Designing a minibinder against soluble cytochrome b562

The target is soluble cytochrome b562 from Gammaproteobacteria: MLSNKRPLLFAAAFALVMPTFSAQADDEPEHFEGEPSRTLEEALNNLSVYNKKLEKLLDSGMTPEKMGEVHQLTYTLENALKRIEDEVDDLAETLEEVHLASERAEDDTVMEKGKIYLDGSGKLIRE

The starting binder, the first baseline, is: NKLTDAERAELDKQIREQKGLIYDAKEVLDGLIAQGASDKKIKMWQEVVAIYKGKLAELKKARAQ

Predicted structure:
Amino acid sequence: MLSNKRPLLFAAAFALVMPTFSAQADDEPEHFEGEPSRTLEEALNNLSVYNKKLEKLLDSGMTPEKMGEVHQLTYTLENALKRIEDEVDDLAETLEEVHLASERAEDDTVMEKGKIYLDGSGKLIRE
Amino acid sequence: NKLTDAERAELDKQIREQKGLIYDAKEVLDGLIAQGASDKKIKMWQEVVAIYKGKLAELKKARAQ
């Protein structure tokens, strides 16, 4: 597969007259990923910490050093925002379940899903 | 004076990450050149690449201890 960025497969490598292989595959760089955000709490913390870092970088003119730092830290911010987006989507789904259950007079479902919604959405409410 | 196994593993991780940053920065620079971006923008990203490479060299020096 020419589009695959990794050398593929070494099984075919018997092609040994090929220069690439052996060592090159494991040296191929992978894209920088930034700090992970594996939970909503971790994402909100990363957003807070890394927003402060970004704020400091924006206090004065942009140098190459600052531009590199902005480049690097925005990977982490993107990870945090993606986690928050996914968690908010899940909350909206739960809230829709509460809404529909209320229209059907399903008391137990309203109580159960309503509490789940409040627990999850409470993580977004600071203070 | 010798690195512990944990310190070697952490430096190896940082080296891989820094190589990724260099790769990504070179892609940015190549894109700016292909777009015909201003000399100022191209110079900015040439300097970012150089800074990233300097950091890689420092990590490799630390790893070799």

All structures and binding effects here are computed predictions, and none has been measured.

Trial 1 makes the replacement Glu27→Asp in the binder's first helix, where the glutamate has no lasting contact with the target. Predicted binding is essentially unaffected, and the baseline stays. The aspartate also finds no partner, so shortening this side chain while keeping its charge probably matters little.

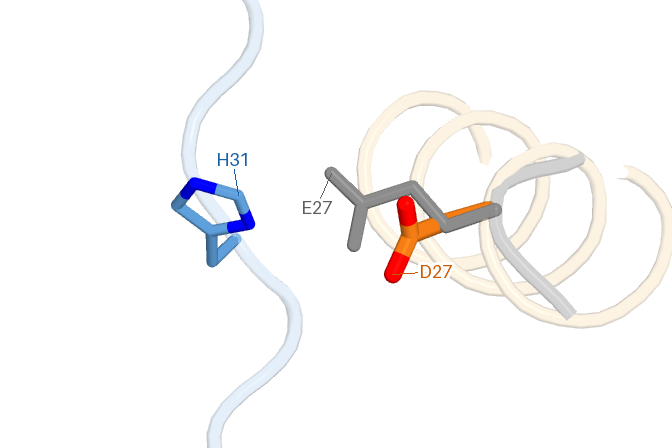
Glu27→Asp near target His31, with the old side chain gray, the new one orange and target residues blue. Only one of the repeated predictions is pictured each time, with dashes for its possible hydrogen bonds; a bond that most other predictions lack is treated as absent in the text.

Trial 2 is Val48→Ile + Tyr52→Glu, in the second helix. Val48 rests on target Pro64, Met67 and Gly68, while Tyr52 packs against and hydrogen-bonds to both target His71 and the Gly68 backbone. The change decreases the binder's predicted affinity and is dropped. Ile48 keeps Pro64 and Met67, but Glu52 only grazes Gly68. Losing the tyrosine's ring and hydrogen bonds is a likely cause, though the isoleucine may contribute.

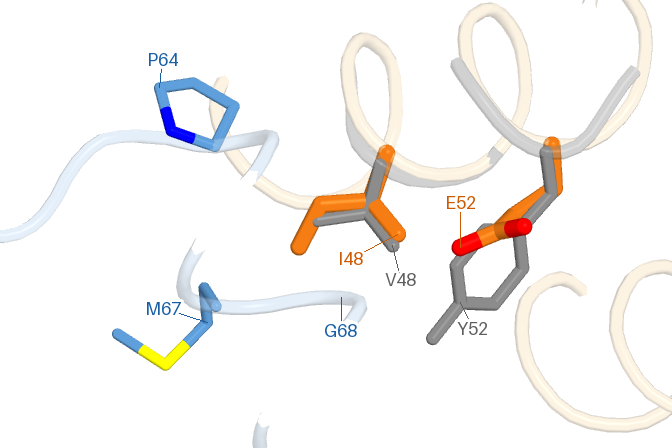
Val48→Ile + Tyr52→Glu by target Pro64, Met67 and Gly68, with the old binder overlaid on the new pose.

Trial 3 is Arg16→Trp, replacing a first-helix residue with no persistent target contact. Versus the baseline, it is predicted to bind better, and it becomes the new baseline. Trp16 lies against the target loop at Asp27, Glu28 and Pro29, and binder Lys19 now reaches Pro29 too. Although the loop is acidic, a broad ring apparently serves it better than a flexible positive charge, perhaps by covering the proline and the nonpolar parts of its neighbours.

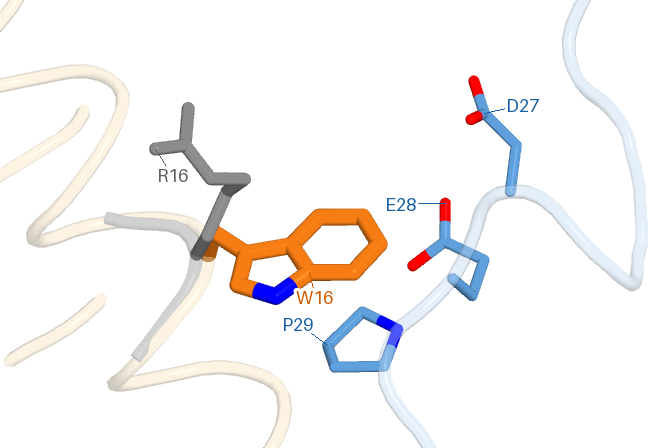
Arg16→Trp with target Asp27, Glu28 and Pro29.

Trial 4 is Glu17→Asp + Val48→Glu. Glu17 leans on target Phe32, and Val48 on target Pro64 and Met67. Predicted affinity falls far below the baseline, and the pair is discarded. No reliable pose emerges, so the new contacts are unknown. A charge pressed against nonpolar proline and methionine would plausibly be costly.

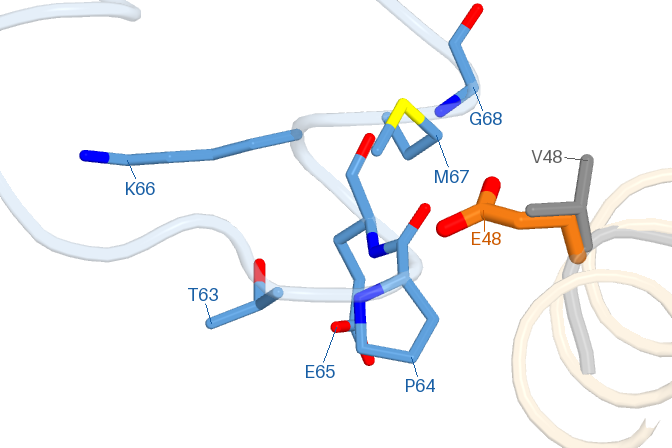
Val48→Glu overlaid on the earlier pose, near target Pro64, Met67 and Gly68.

Trial 5 is Lys19→Tyr + Tyr52→Thr. Lys19 forms a salt bridge with target Glu28 and touches Pro29, while Tyr52 engages target Gly68 and His71. The prediction is a steep decline from the baseline, which stands. The binder cannot be placed with confidence. Tyrosine cannot form the salt bridge and threonine lacks the ring's reach, so either loss could be responsible.

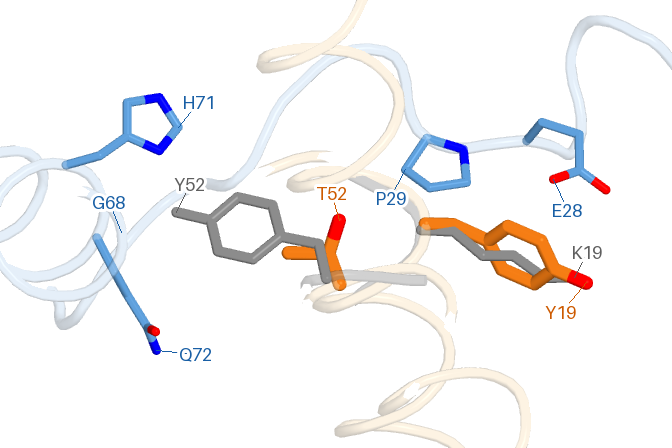
Lys19→Tyr + Tyr52→Thr overlaid on the earlier pose, with target Glu28, Pro29, Gly68 and His71.

Trial 6 is Tyr23→Trp + Glu47→Asp. Tyr23, on the first helix, contacts target Glu30, and Glu47, on the second, contacts target Pro64. Modelled binding suffers, so neither is kept. Trp23 sits on Pro29 instead, Asp47 still meets Pro64, and binder Met44 loses target Thr63. These small shifts do not clearly explain the decline.

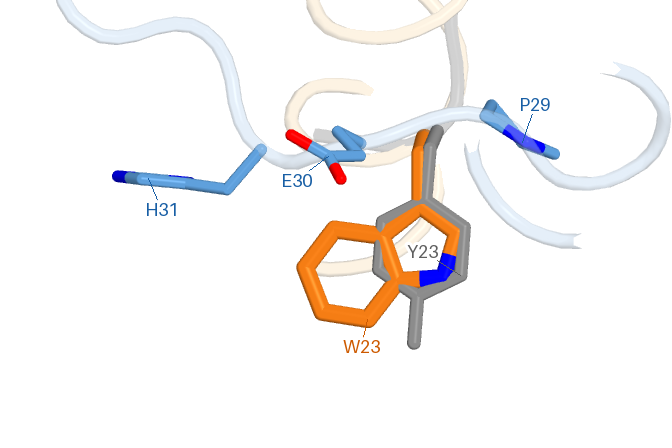
Tyr23→Trp beside target Pro29, Glu30 and His31.

Trial 7 is Glu17→Asp + Trp45→Phe. Glu17 touches target Phe32, and Trp45, in the second helix, spans target Met67 and His71. The change increases the binder's predicted affinity, and both replacements enter the baseline. Asp17 retains Phe32, though close to the like charge of target Glu35, and Phe45 holds only His71. Binder Asp24 gains a hydrogen bond to target His31, and Val48 gains contact with target Gly68, so the interface may simply settle better. Neither replacement can take sole credit, but tolerance of Asp17 here points to Glu48 as the likelier problem in trial 4.

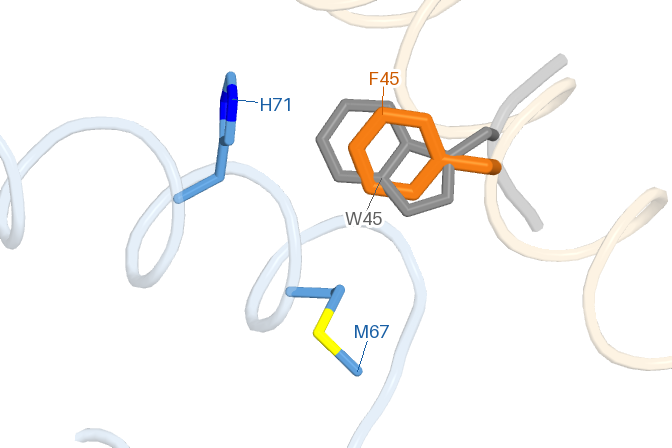
Trp45→Phe with target Met67 and His71.

Trial 8 is Leu21→Ser + Phe45→Tyr. Leu21, in the first helix, packs against target Phe32 and Gln72, and Phe45 against target His71. Versus the baseline, the variant is expected to bind far worse and is set aside. Ser21 hydrogen-bonds to Gln72 but loses Phe32, while Tyr45 trades His71 for Met67. The new hydrogen bond probably cannot repay the lost hydrophobic packing, though the tyrosine may share the blame.

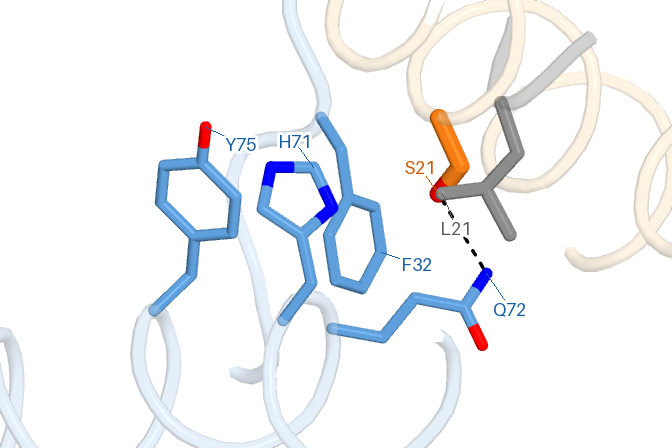
Leu21→Ser among target Phe32, His71, Gln72 and Tyr75.

Trial 9 is Asp24→His, in the first helix. The aspartate lies against target His31 and hydrogen-bonds to it, to Tyr75 and to the Phe32 backbone. Computed affinity drops sharply relative to the baseline, which is retained. There is no trustworthy pose, but this lone replacement suggests that a bulkier, largely neutral ring cannot substitute for a compact carboxylate accepting hydrogen bonds.

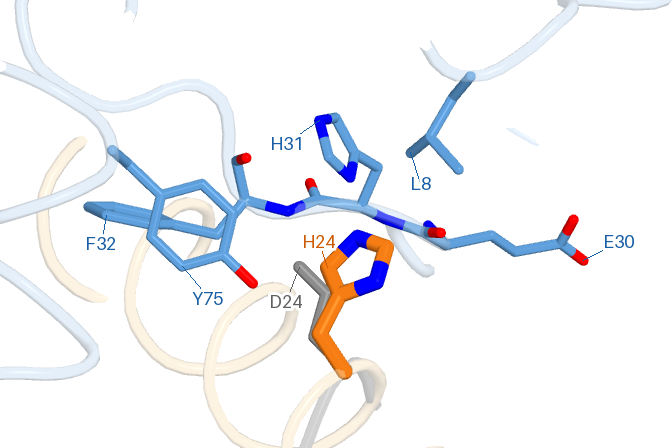
Asp24→His overlaid on the earlier pose, with target His31, Phe32 and Tyr75.

Trial 10 is Leu21→Phe, at the leucine that meets target Phe32 and Gln72. The prediction is a large decline, leaving the baseline in place. The binding pose becomes uncertain. Since both side chains are hydrophobic, the likely issue is fit, with the rigid ring too large or too flat for the space.

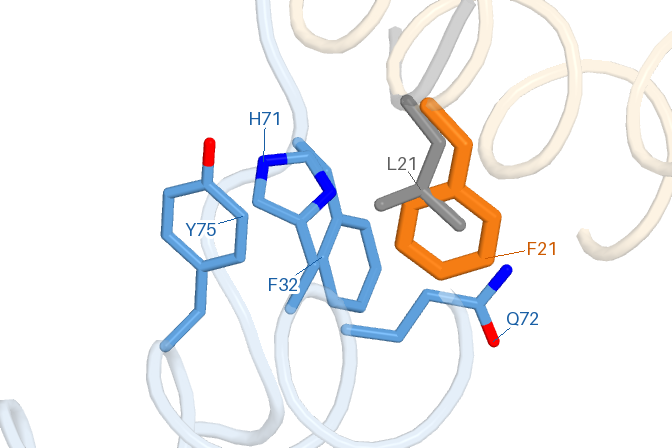
Leu21→Phe among target Phe32, His71, Gln72 and Tyr75.

Trial 11 is Gly20→Ile + Leu21→Ile. Gly20 just brushes target Pro29, His31 and Phe32, beside Leu21 on Phe32 and Gln72. Predicted binding suffers badly, and the pair is rejected. No dependable pose is found. A side chain at position 20 may crowd the target loop, and isoleucine's branching near the backbone may fit poorly at 21.

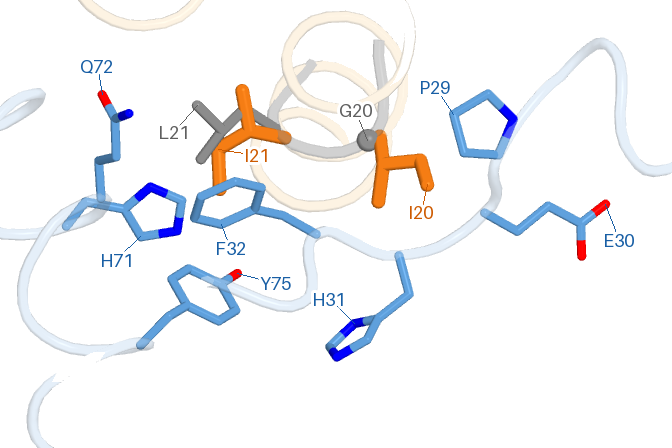
Gly20→Ile + Leu21→Ile overlaid on the earlier pose, near target Pro29, His31, Phe32 and Gln72.

Trial 12 is Ala25→Asp + Glu47→Phe. Ala25, in the first helix, lightly touches target His71, and Glu47 rests on target Pro64. The change greatly decreases the binder's predicted affinity and is not carried forward. Without a credible pose, the cause stays open, although an aspartate in the tight space by His71 could be hard to accommodate.

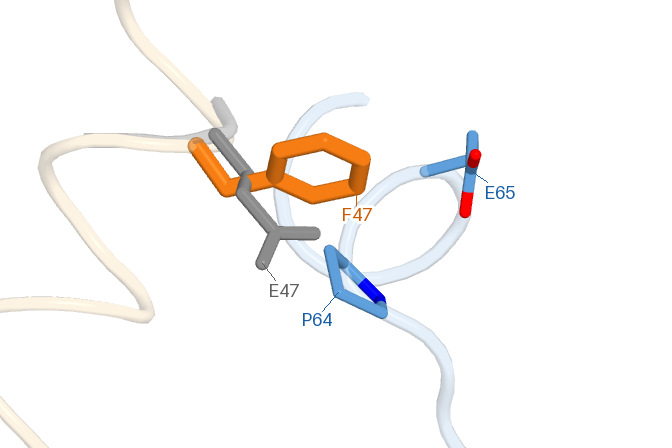
Glu47→Phe next to target Pro64 and Glu65.

Trial 13 is Trp16→Arg + Met44→Leu. Trp16 covers target Asp27, Glu28 and Pro29, and Met44, in the second helix, touches target Pro64. Versus the baseline, the variant is modelled to bind much worse and is dropped. Leu44 contacts Pro64 and Met67, but Arg16 only skims target Glu30, and binder Lys19 loses both Pro29 and its salt bridge. Given trial 3, removing the tryptophan probably explains at least part of the loss.

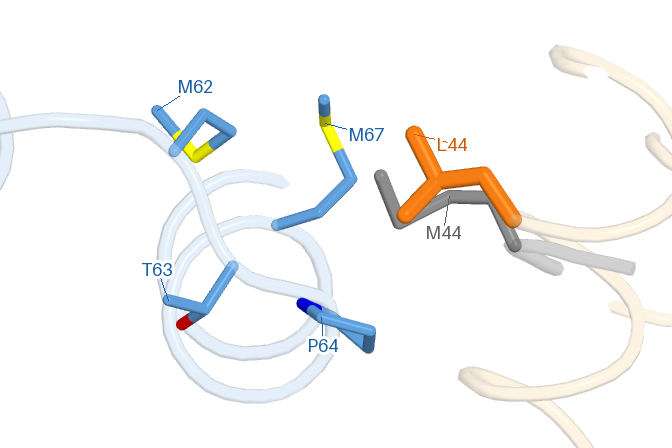
Met44→Leu with target Thr63, Pro64 and Met67.

Trial 14 is Trp16→Arg + Ile51→His. Trp16 lies on the same loop, while Ile51, in the second helix, packs on target Pro64 and Glu65. Predicted affinity ends up far below the baseline, which holds. Arg16 has no stable contact, His51 keeps only Glu65, and the Lys19 salt bridge disappears again. A new salt bridge from binder Lys55 to target Glu69 apparently cannot offset these losses.

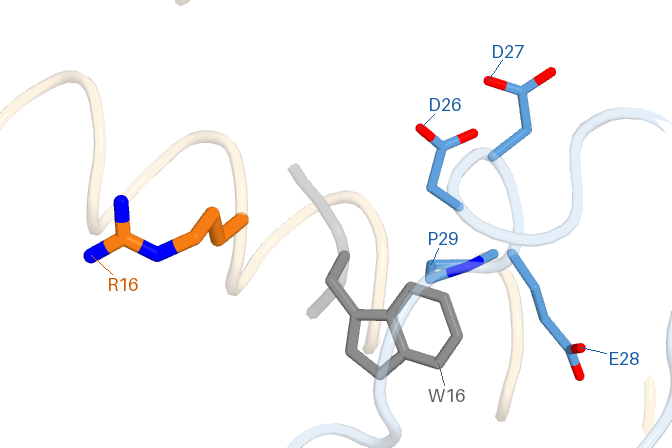
Trp16→Arg beside target Asp27, Glu28 and Pro29.

Trial 15 is Asp17→Val + Leu21→Ile. Both old residues touch target Phe32, with Asp17 also near Glu35 and Leu21 against Gln72. The computed result is a severe decline, so the baseline is unchanged. No convincing pose remains. Ile21 recurs from trial 11, suggesting that leucine's shape matters, though isoleucine is not tested alone.

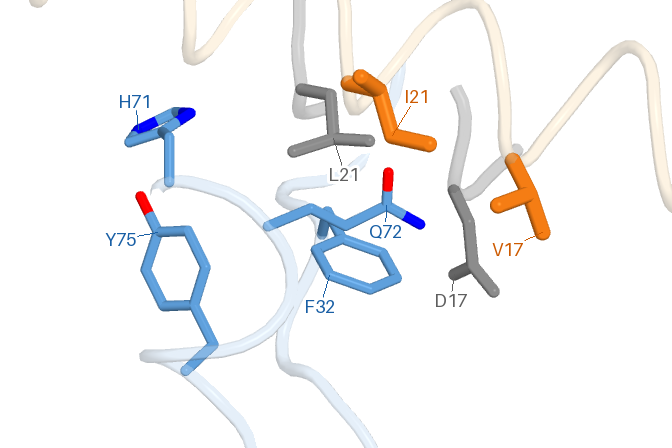
Asp17→Val + Leu21→Ile with target Phe32, His71, Gln72 and Tyr75.

Trial 16 is Ala25→Gly + Phe45→Trp. Ala25 grazes target His71, and Phe45 packs against it. Predicted binding improves, and both replacements are kept. Gly25 still grazes His71 and Trp45 packs on it, while binder Asp24 loses its hydrogen bond to target His31 and Val48 loses target Gly68. These contacts do not explain the gain. Removing the methyl group might make room for the larger ring, but the effects cannot be separated.

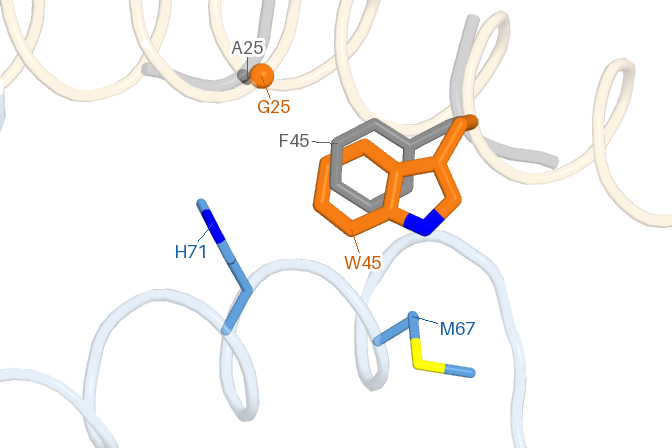
Ala25→Gly + Phe45→Trp with target Met67 and His71.

This last variant is the best overall, with a confidently modelled interface and predicted binding far better than the start. It differs from the starting binder by Arg16→Trp + Glu17→Asp + Ala25→Gly: NKLTDAERAELDKQIWDQKGLIYDGKEVLDGLIAQGASDKKIKMWQEVVAIYKGKLAELKKARAQ

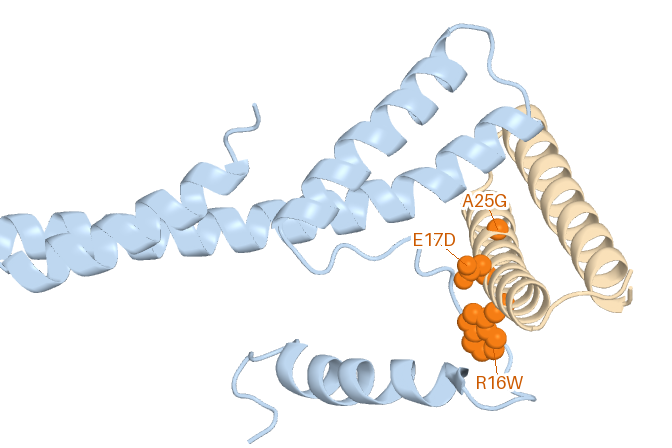
The final complex, with the target pale blue, the binder pale orange and the changed side chains as orange spheres.

The predictions favor a binder that holds both the target's loop from Asp27 to Glu35 and its helical face from Pro64 to Tyr75. On the first helix, the best-supported choices are Trp16 over the loop, Leu21 against target Phe32 and Gln72, and Asp24 hydrogen-bonding to the Phe32 backbone and Tyr75. Binder Lys13 and Lys19 supply positive charges for target Glu35 and Glu28, while Asp17 and Tyr23 lie against target Phe32 and Glu30.

On the second helix, the predictions favor nonpolar Met44, Val48 and Ile51 around target Pro64, with Glu47 alongside, an aromatic ring at 45 on target His71, and Tyr52 hydrogen-bonding to target His71 and the Gly68 backbone. They argue against arginine at binder position 16, phenylalanine at 21 and histidine at 24. More tentatively, since the evidence comes from paired replacements, they discourage serine or isoleucine at 21, bulk at 20, negative charge at 25 or 48, and loss of the ring at 52.